A binder for this site on the 3-phenylpropionate dioxygenase ferredoxin subunit, from unclassified Methanomassiliicoccales, faces a mixed chemical problem. Loops present aromatic and aliphatic side chains among polar backbone groups, while neighbouring strands carry positive charges. The binder must cover the nonpolar surface without leaving buried polar groups unpaired.

Target sequence: MKVLVGKDADIKEGRLKGVVVDGRKFVVGRYLGQLFAMDGKCSHAGFDLIYGTVRDGTVICPAHGAAFDINDGRKVAHAGAKDLRVYIVSVEGDDVYMEI

Starting minibinder, 80 residues: SAKAAYKFVKMLIERHGKRHGLEEEARAFLEELEEEPNSMRHIFRVFKKLRRLLEKKGKLSEMDREEFENAEDHFKDQLQ

Modelled complex:
Amino acid sequence: MKVLVGKDADIKEGRLKGVVVDGRKFVVGRYLGQLFAMDGKCSHAGFDLIYGTVRDGTVICPAHGAAFDINDGRKVAHAGAKDLRVYIVSVEGDDVYMEI
Amino acid sequence: SAKAAYKFVKMLIERHGKRHGLEEEARAFLEELEEEPNSMRHIFRVFKKLRRLLEKKGKLSEMDREEFENAEDHFKDQLQ
Repeated sequence: MKVLVGKDADIKEGRLKGVVVDGRKFVVGRYLGQLFAMDGKCSHAGFDLIYGTVRDGTVICPAHGAAFDINDGRKVAHAGAKDLRVYIVSVEGDDVYMEI
Repeated sequence: SAKAAYKFVKMLIERHGKRHGLEEEARAFLEELEEEPNSMRHIFRVFKKLRRLLEKKGKLSEMDREEFENAEDHFKDQLQ
């Protein structure tokens, strides 16, 4: 299913944008020019990743420092976390879409 | 959602209270947070008070500032 995320220009370098589809939370971000999308809740404690940060190719959960690779969602830090799912992101004109 | 925002701000209060020896101030912030725990606007107000206190006391690292700035942008977006 292809979902409109928002405008390409509104997704700033190093920032996260939250998307909710049918009660499911996602985050979309940009790191070194690359758009990425992943599950929006940290797998360890269920914190919303929208309050997290983007650093060194990962999204870092604000609670316990669990980190998830932006390319494949694999846990990079914190043994108690599980891998998150990532989603294909595409740009059509000025618009960003996410395949879920 | 207000539930997610509450959880995040509570965690910030507890973290910075413990980290900086501000436990009395943290207790007061937690009490204030509980006055309207489902109000996004109230939660954001408490968040801003915490940020202001930590800035005044010189307790925000560069990484902390990034975290607070990101969160503030998100709060403002949610309250449009």

All structures and all gains or losses in binding described here come from computation, with no experimental check.

Binder helix 1 initially lies against target Phe47, Tyr51 and Pro62, while helix 4 reaches target Arg15, Ile50, Tyr51, Thr53 and Arg55. Every substitution is in the binder, and each round is compared with the working design, the best so far.

## Round 1

Changing alanine 5 to serine, glutamate 69 to lysine, aspartate 73 to glutamate and phenylalanine 75 to leucine is expected to reduce affinity. The original residues graze target Tyr51 or Arg15, and the variant cannot be placed reliably. Lysine near arginine may be repulsive, but no individual effect is isolated.

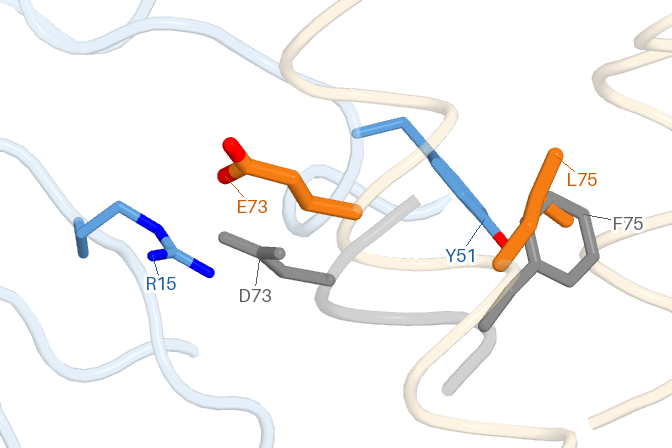
Aspartate 73 to glutamate and phenylalanine 75 to leucine near target Arg15 and Tyr51, with old side chains gray, new ones orange and target residues blue. Here and below, any dashes link polar atoms that lie close in one sampled model; only those that persist from model to model count as bonds in the text.

## Round 2

Histidine 74 to serine is predicted to be beneficial. Serine keeps the packing against target Ile50 and Tyr51 and adds a hydrogen bond to the Ile50 backbone, while binder Gln78 gains one to Tyr51. The smaller side chain may let the helix settle closer. Ser74 enters the working design.

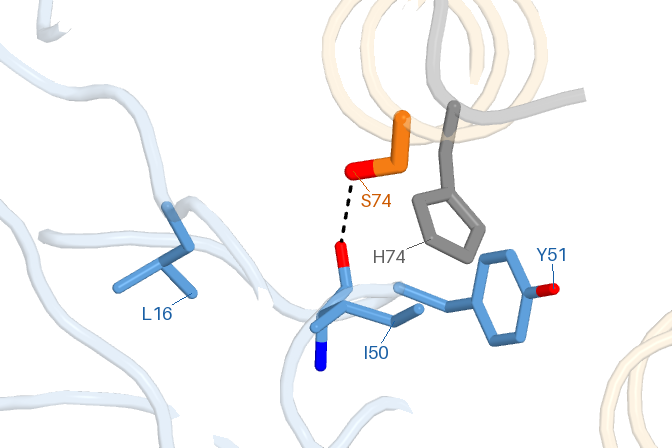
Histidine 74 to serine, with target Leu16, Ile50 and Tyr51.

## Round 3

Glutamate 67 to tyrosine gives a poorer predicted binder. Glutamate only skims the target, whereas the ring rests on its Thr53 and Pro62. The added contact does not explain the loss.

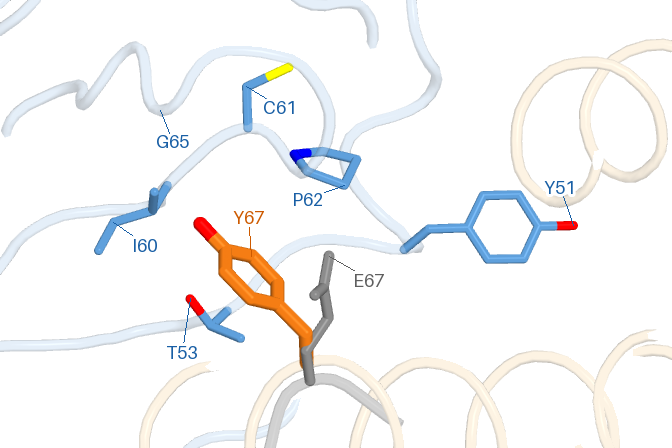
Glutamate 67 to tyrosine, near target Thr53 and Pro62.

## Round 4

Glutamate 67 to leucine is predicted to be neutral. Leucine replaces marginal contacts with nonpolar packing against target Pro62, which apparently brings no net advantage here. The working design keeps Glu67.

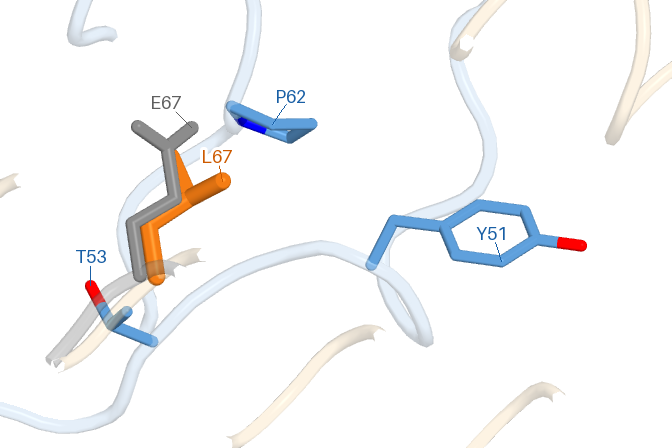
Glutamate 67 to leucine, beside target Tyr51, Thr53 and Pro62.

## Round 5

Glutamine 78 to arginine is expected to reduce affinity sharply. The hydrogen bond to target Tyr51 gives way to packing against Ile50. The longer, charged side chain seems a poor replacement for an amide that can pair with the tyrosine hydroxyl.

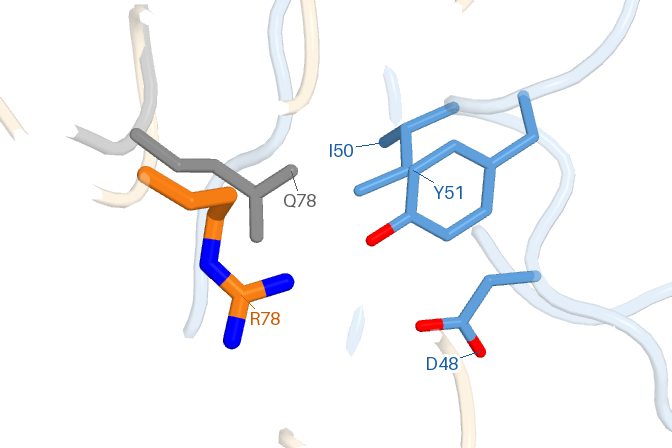
Glutamine 78 to arginine, with target Asp48, Ile50 and Tyr51.

## Round 6

Phenylalanine 75 to tryptophan is predicted to be strongly deleterious. Phenylalanine lies against target Tyr51 in the working design, and the variant has no dependable bound model. The larger indole may not fit there.

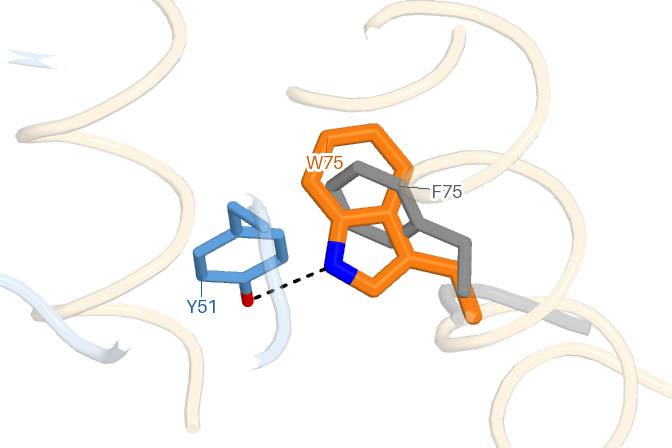
Phenylalanine 75 to tryptophan, beside target Tyr51.

## Round 7

Together, phenylalanine 8 to leucine, methionine 40 to valine, glutamate 66 to leucine and serine 74 to aspartate give a much poorer predicted binder. Its placement is uncertain. Met40 has no persistent target contact, but the other substitutions endanger packing on target Tyr51 and Pro62, a salt bridge to Arg55 and the hydrogen bond to Ile50.

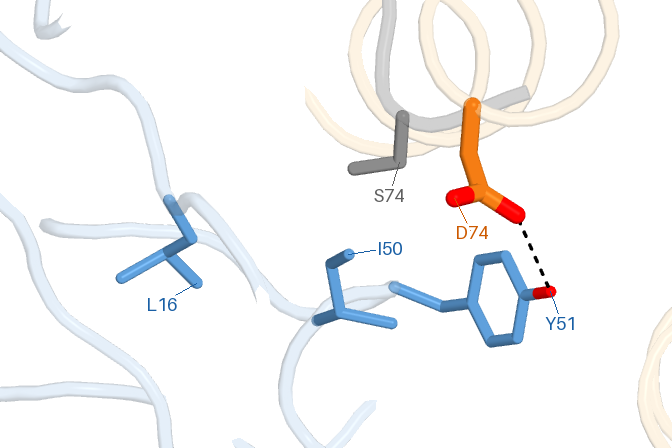
Serine 74 to aspartate, near target Leu16, Ile50 and Tyr51.

## Round 8

Arginine 15 to methionine is expected to reduce affinity. The binder's arginine donates hydrogen bonds to the backbone of target Pro62 and Ala63. Methionine has no side-chain donor and makes no lasting contact, which probably accounts for the loss.

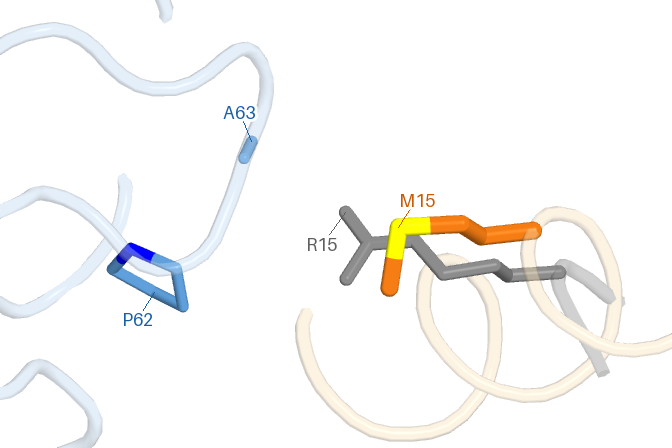
Binder arginine 15 to methionine, with target Pro62 and Ala63.

## Round 9

Asparagine 70 to glutamine is expected to enhance affinity greatly. Asparagine packs against and hydrogen-bonds to target Arg15. Glutamine instead bonds to the backbone of target Leu16 and Ile50 and rests against Leu16. The extra methylene plausibly brings the amide within comfortable reach of these relatively fixed partners. Gln70 is carried forward.

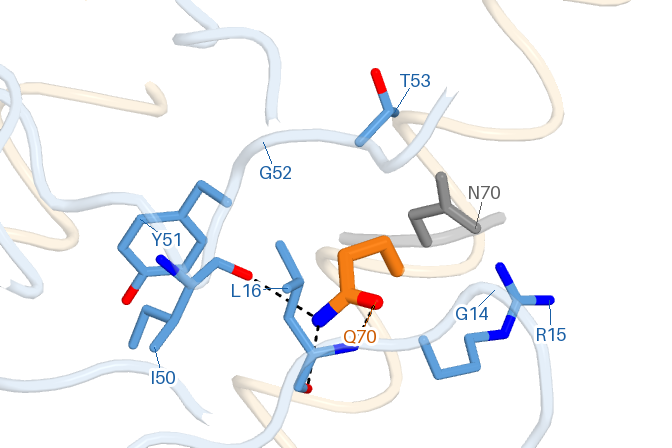
Asparagine 70 to glutamine, among target Arg15, Leu16 and Ile50.

## Round 10

Combining lysine 7 to glutamine, methionine 11 to glutamine, glutamate 67 to aspartate and alanine 71 to methionine is predicted to be highly deleterious. No reliable complex emerges. Binder Lys7 and Met11 normally cover target Phe47, and polar amides may suit that ring less well, although the other substitutions could contribute.

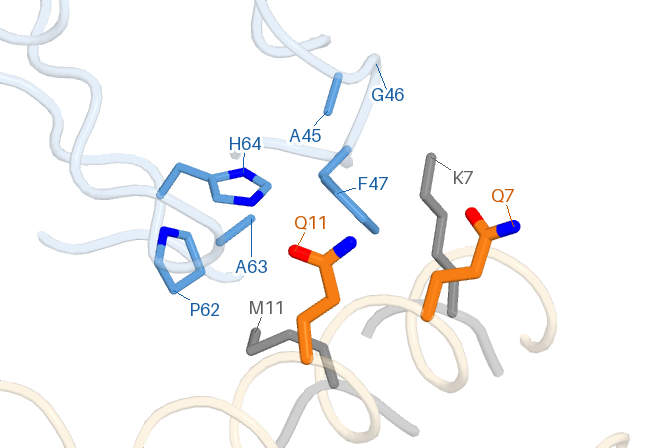
Methionine 11 and lysine 7 each to glutamine, near target Ala45, Phe47 and Pro62.

## Round 11

Phenylalanine 8 to tyrosine, arginine 15 to methionine, methionine 63 to glutamate and glutamate 66 to arginine yield a far poorer predicted binder. Tyr8 preserves the ring contacts, and Glu63 gains a salt bridge to target Arg55. However, Met15 and Arg66 make no stable contact, and binder Ala4 leaves target Asp48. These losses may outweigh the new charge pair.

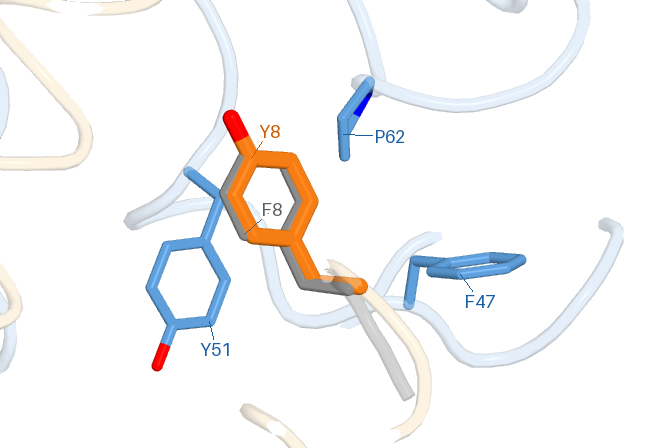
Phenylalanine 8 to tyrosine, with target Phe47, Tyr51 and Pro62.

## Round 12

Methionine 63 to glutamine, glutamate 69 to aspartate, glutamine 70 to asparagine and serine 74 to asparagine are together expected to reduce affinity substantially. Both asparagines bond to the target backbone, but the shorter Asp69 loses a salt bridge to target Arg15. Round 9 suggests that reverting position 70 also contributes, despite its hydrogen bonds.

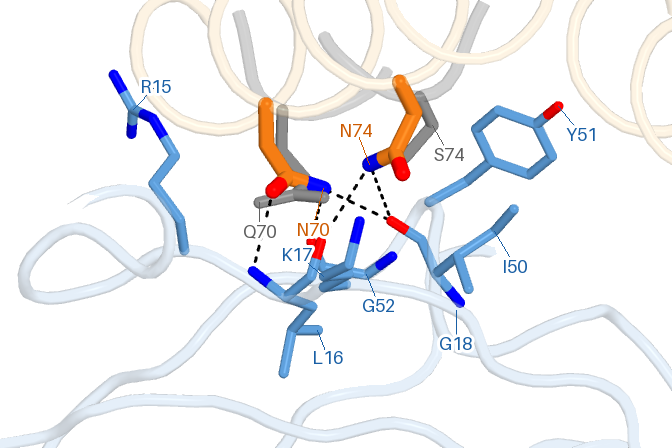
Glutamine 70 and serine 74 each to asparagine, near target Leu16, Ile50 and Gly52.

## Round 13

With alanine 4 to serine, arginine 15 to glutamine, alanine 71 to valine and aspartate 77 to serine, predicted affinity falls steeply. The bound arrangement is unresolved. Removing the binder's Arg15 may cost backbone hydrogen bonds, as in round 8, but its share is unknown.

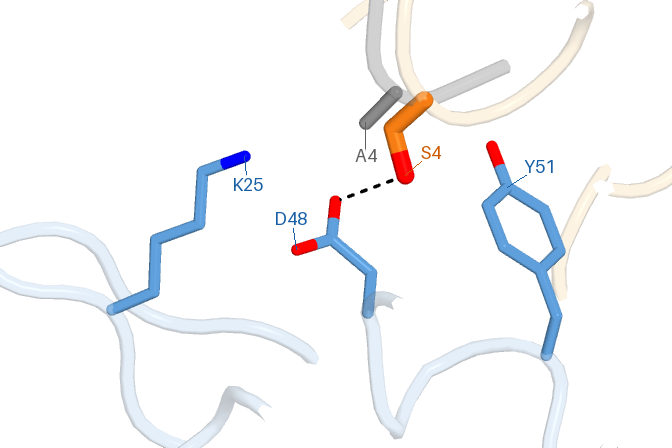
Alanine 4 to serine, beside target Lys25, Asp48 and Tyr51.

## Round 14

Phenylalanine 8 to leucine, now alone, is predicted to be strongly deleterious. Both side chains touch target Tyr51 and Pro62, so the partners do not explain the difference. A flat aromatic face may match those rings better than branched leucine does.

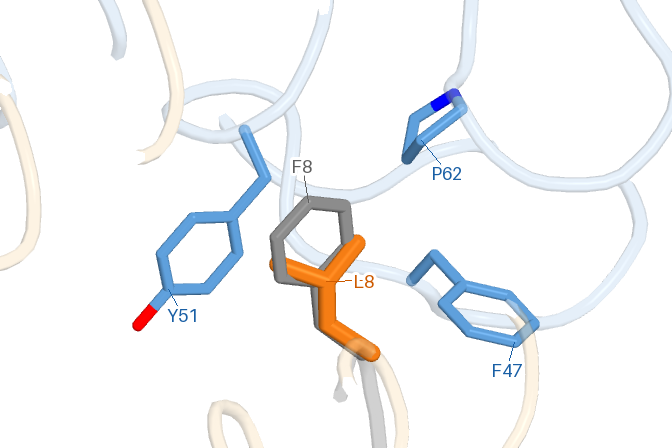
Phenylalanine 8 to leucine, with target Phe47, Tyr51 and Pro62.

## Round 15

Glutamine 78 to methionine makes a much poorer predicted binder. Methionine lies against target Ile50 and Tyr51 but gives up the hydrogen bond to Tyr51. As with arginine, packing appears not to compensate.

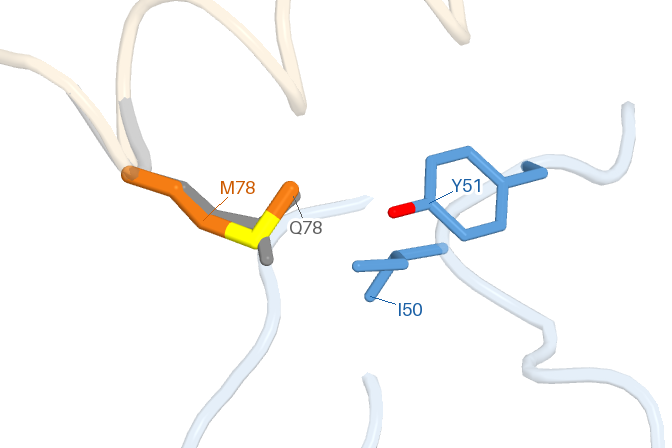
Glutamine 78 to methionine, near target Ile50 and Tyr51.

## Round 16

Aspartate 73 to glutamate is expected to reduce affinity markedly. Either carboxylate forms a salt bridge with target Arg15, so the contacts leave this result unexplained.

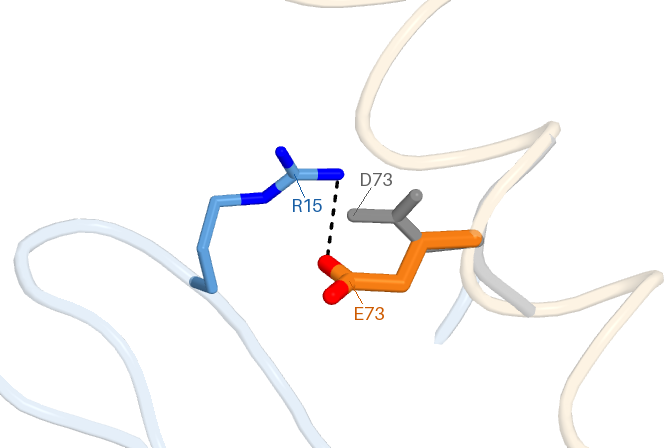
Aspartate 73 to glutamate, beside target Arg15.

## Round 17

Alanine 4 to isoleucine, glutamate 66 to glutamine, glutamine 70 to proline and alanine 71 to glutamate are jointly predicted to be very deleterious. The variant finds no trustworthy placement. Proline is one suspect, since it removes the amide that bonds to target Leu16 and Ile50 and tends to disrupt helices.

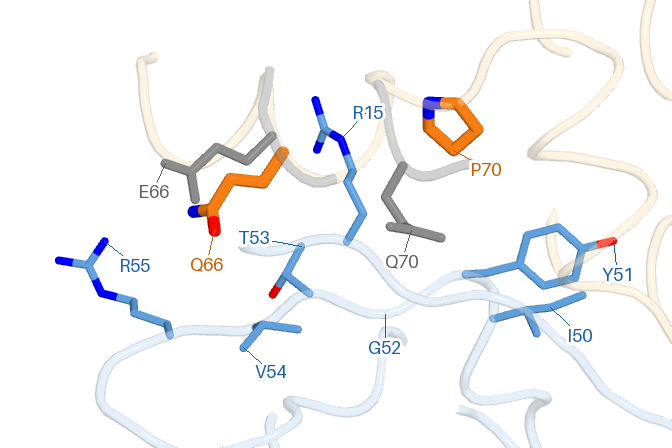
Glutamine 70 to proline and glutamate 66 to glutamine, superimposed on the earlier design's pose near target Arg15, Ile50 and Arg55.

## Round 18

Glutamine 70 to methionine greatly reduces predicted affinity. Hydrogen bonds to the backbone of target Leu16 and Ile50 are exchanged for packing against target Arg15 and Thr53. Because the side chains are similar in length, the amide itself seems to matter.

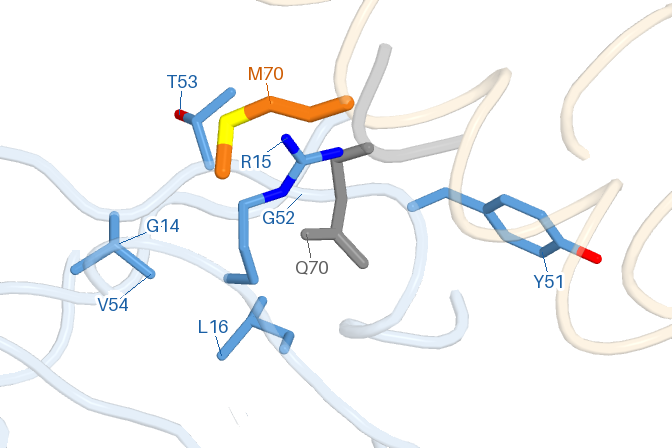
Glutamine 70 to methionine, among target Arg15, Leu16 and Thr53.

## Round 19

Alanine 5 to glycine, methionine 63 to glutamine, glutamate 67 to leucine and aspartate 73 to tyrosine produce a better predicted binder. Leu67 packs against target Pro62, whereas glutamate met Thr53. Tyr73 trades a salt bridge for packing against target Arg15, possibly a cation–π interaction, and binder Asp77 gains a salt bridge to target Lys17. Gly5 and Gln63 make little or no contact. No single substitution can be credited, and all four are kept.

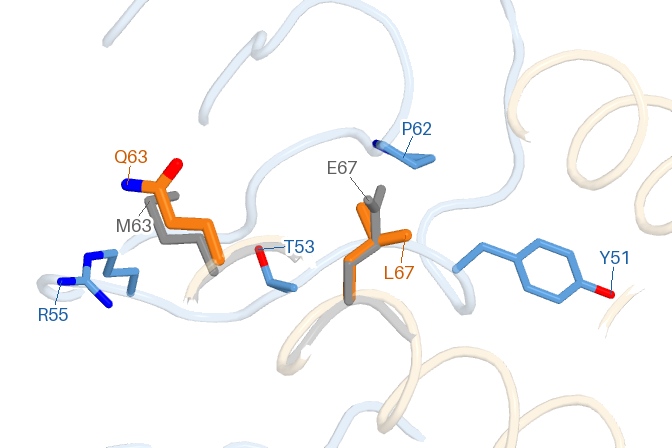
Glutamate 67 to leucine and methionine 63 to glutamine, with target Thr53, Arg55 and Pro62.

## What the predictions favor

The best design carries Gly5, Gln63, Leu67, Gln70, Tyr73 and Ser74. It is a far better predicted binder than the start, with a confidently modelled interface.

Final sequence: SAKAGYKFVKMLIERHGKRHGLEEEARAFLEELEEEPNSMRHIFRVFKKLRRLLEKKGKLSEQDRELFEQAEYSFKDQLQ

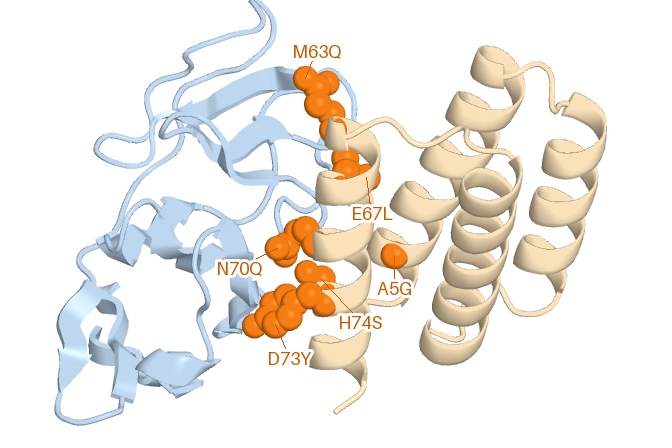
The final complex, with the target pale blue, the binder pale orange and side chains that differ from the start as orange spheres.

The predictions favor neutral polar side chains of the appropriate reach on binder helix 4: glutamine at 70 for the backbone of target Leu16 and Ile50, serine at 74 for the Ile50 backbone, and glutamine at 78 for Tyr51. On helix 1, they favor arginine at 15 as a donor to the backbone of target Pro62 and Ala63.

For packing, phenylalanine is preferred at binder positions 8 and 75, against target Tyr51. Other features have weaker support because they change only in combinations: Lys7 and Met11 over target Phe47, Tyr73 against target Arg15, and acidic residues at 66, 69 and 77 facing target Arg55, Arg15 and Lys17, respectively.

The models disfavor trading hydrogen bonds for nonpolar contact at 70 or 78, replacing the ring at 8 with leucine, enlarging the ring at 75, and placing tyrosine at 67 or glutamate at 73. At this site, the shape and hydrogen-bonding geometry of a side chain appear to count for more than added contact alone.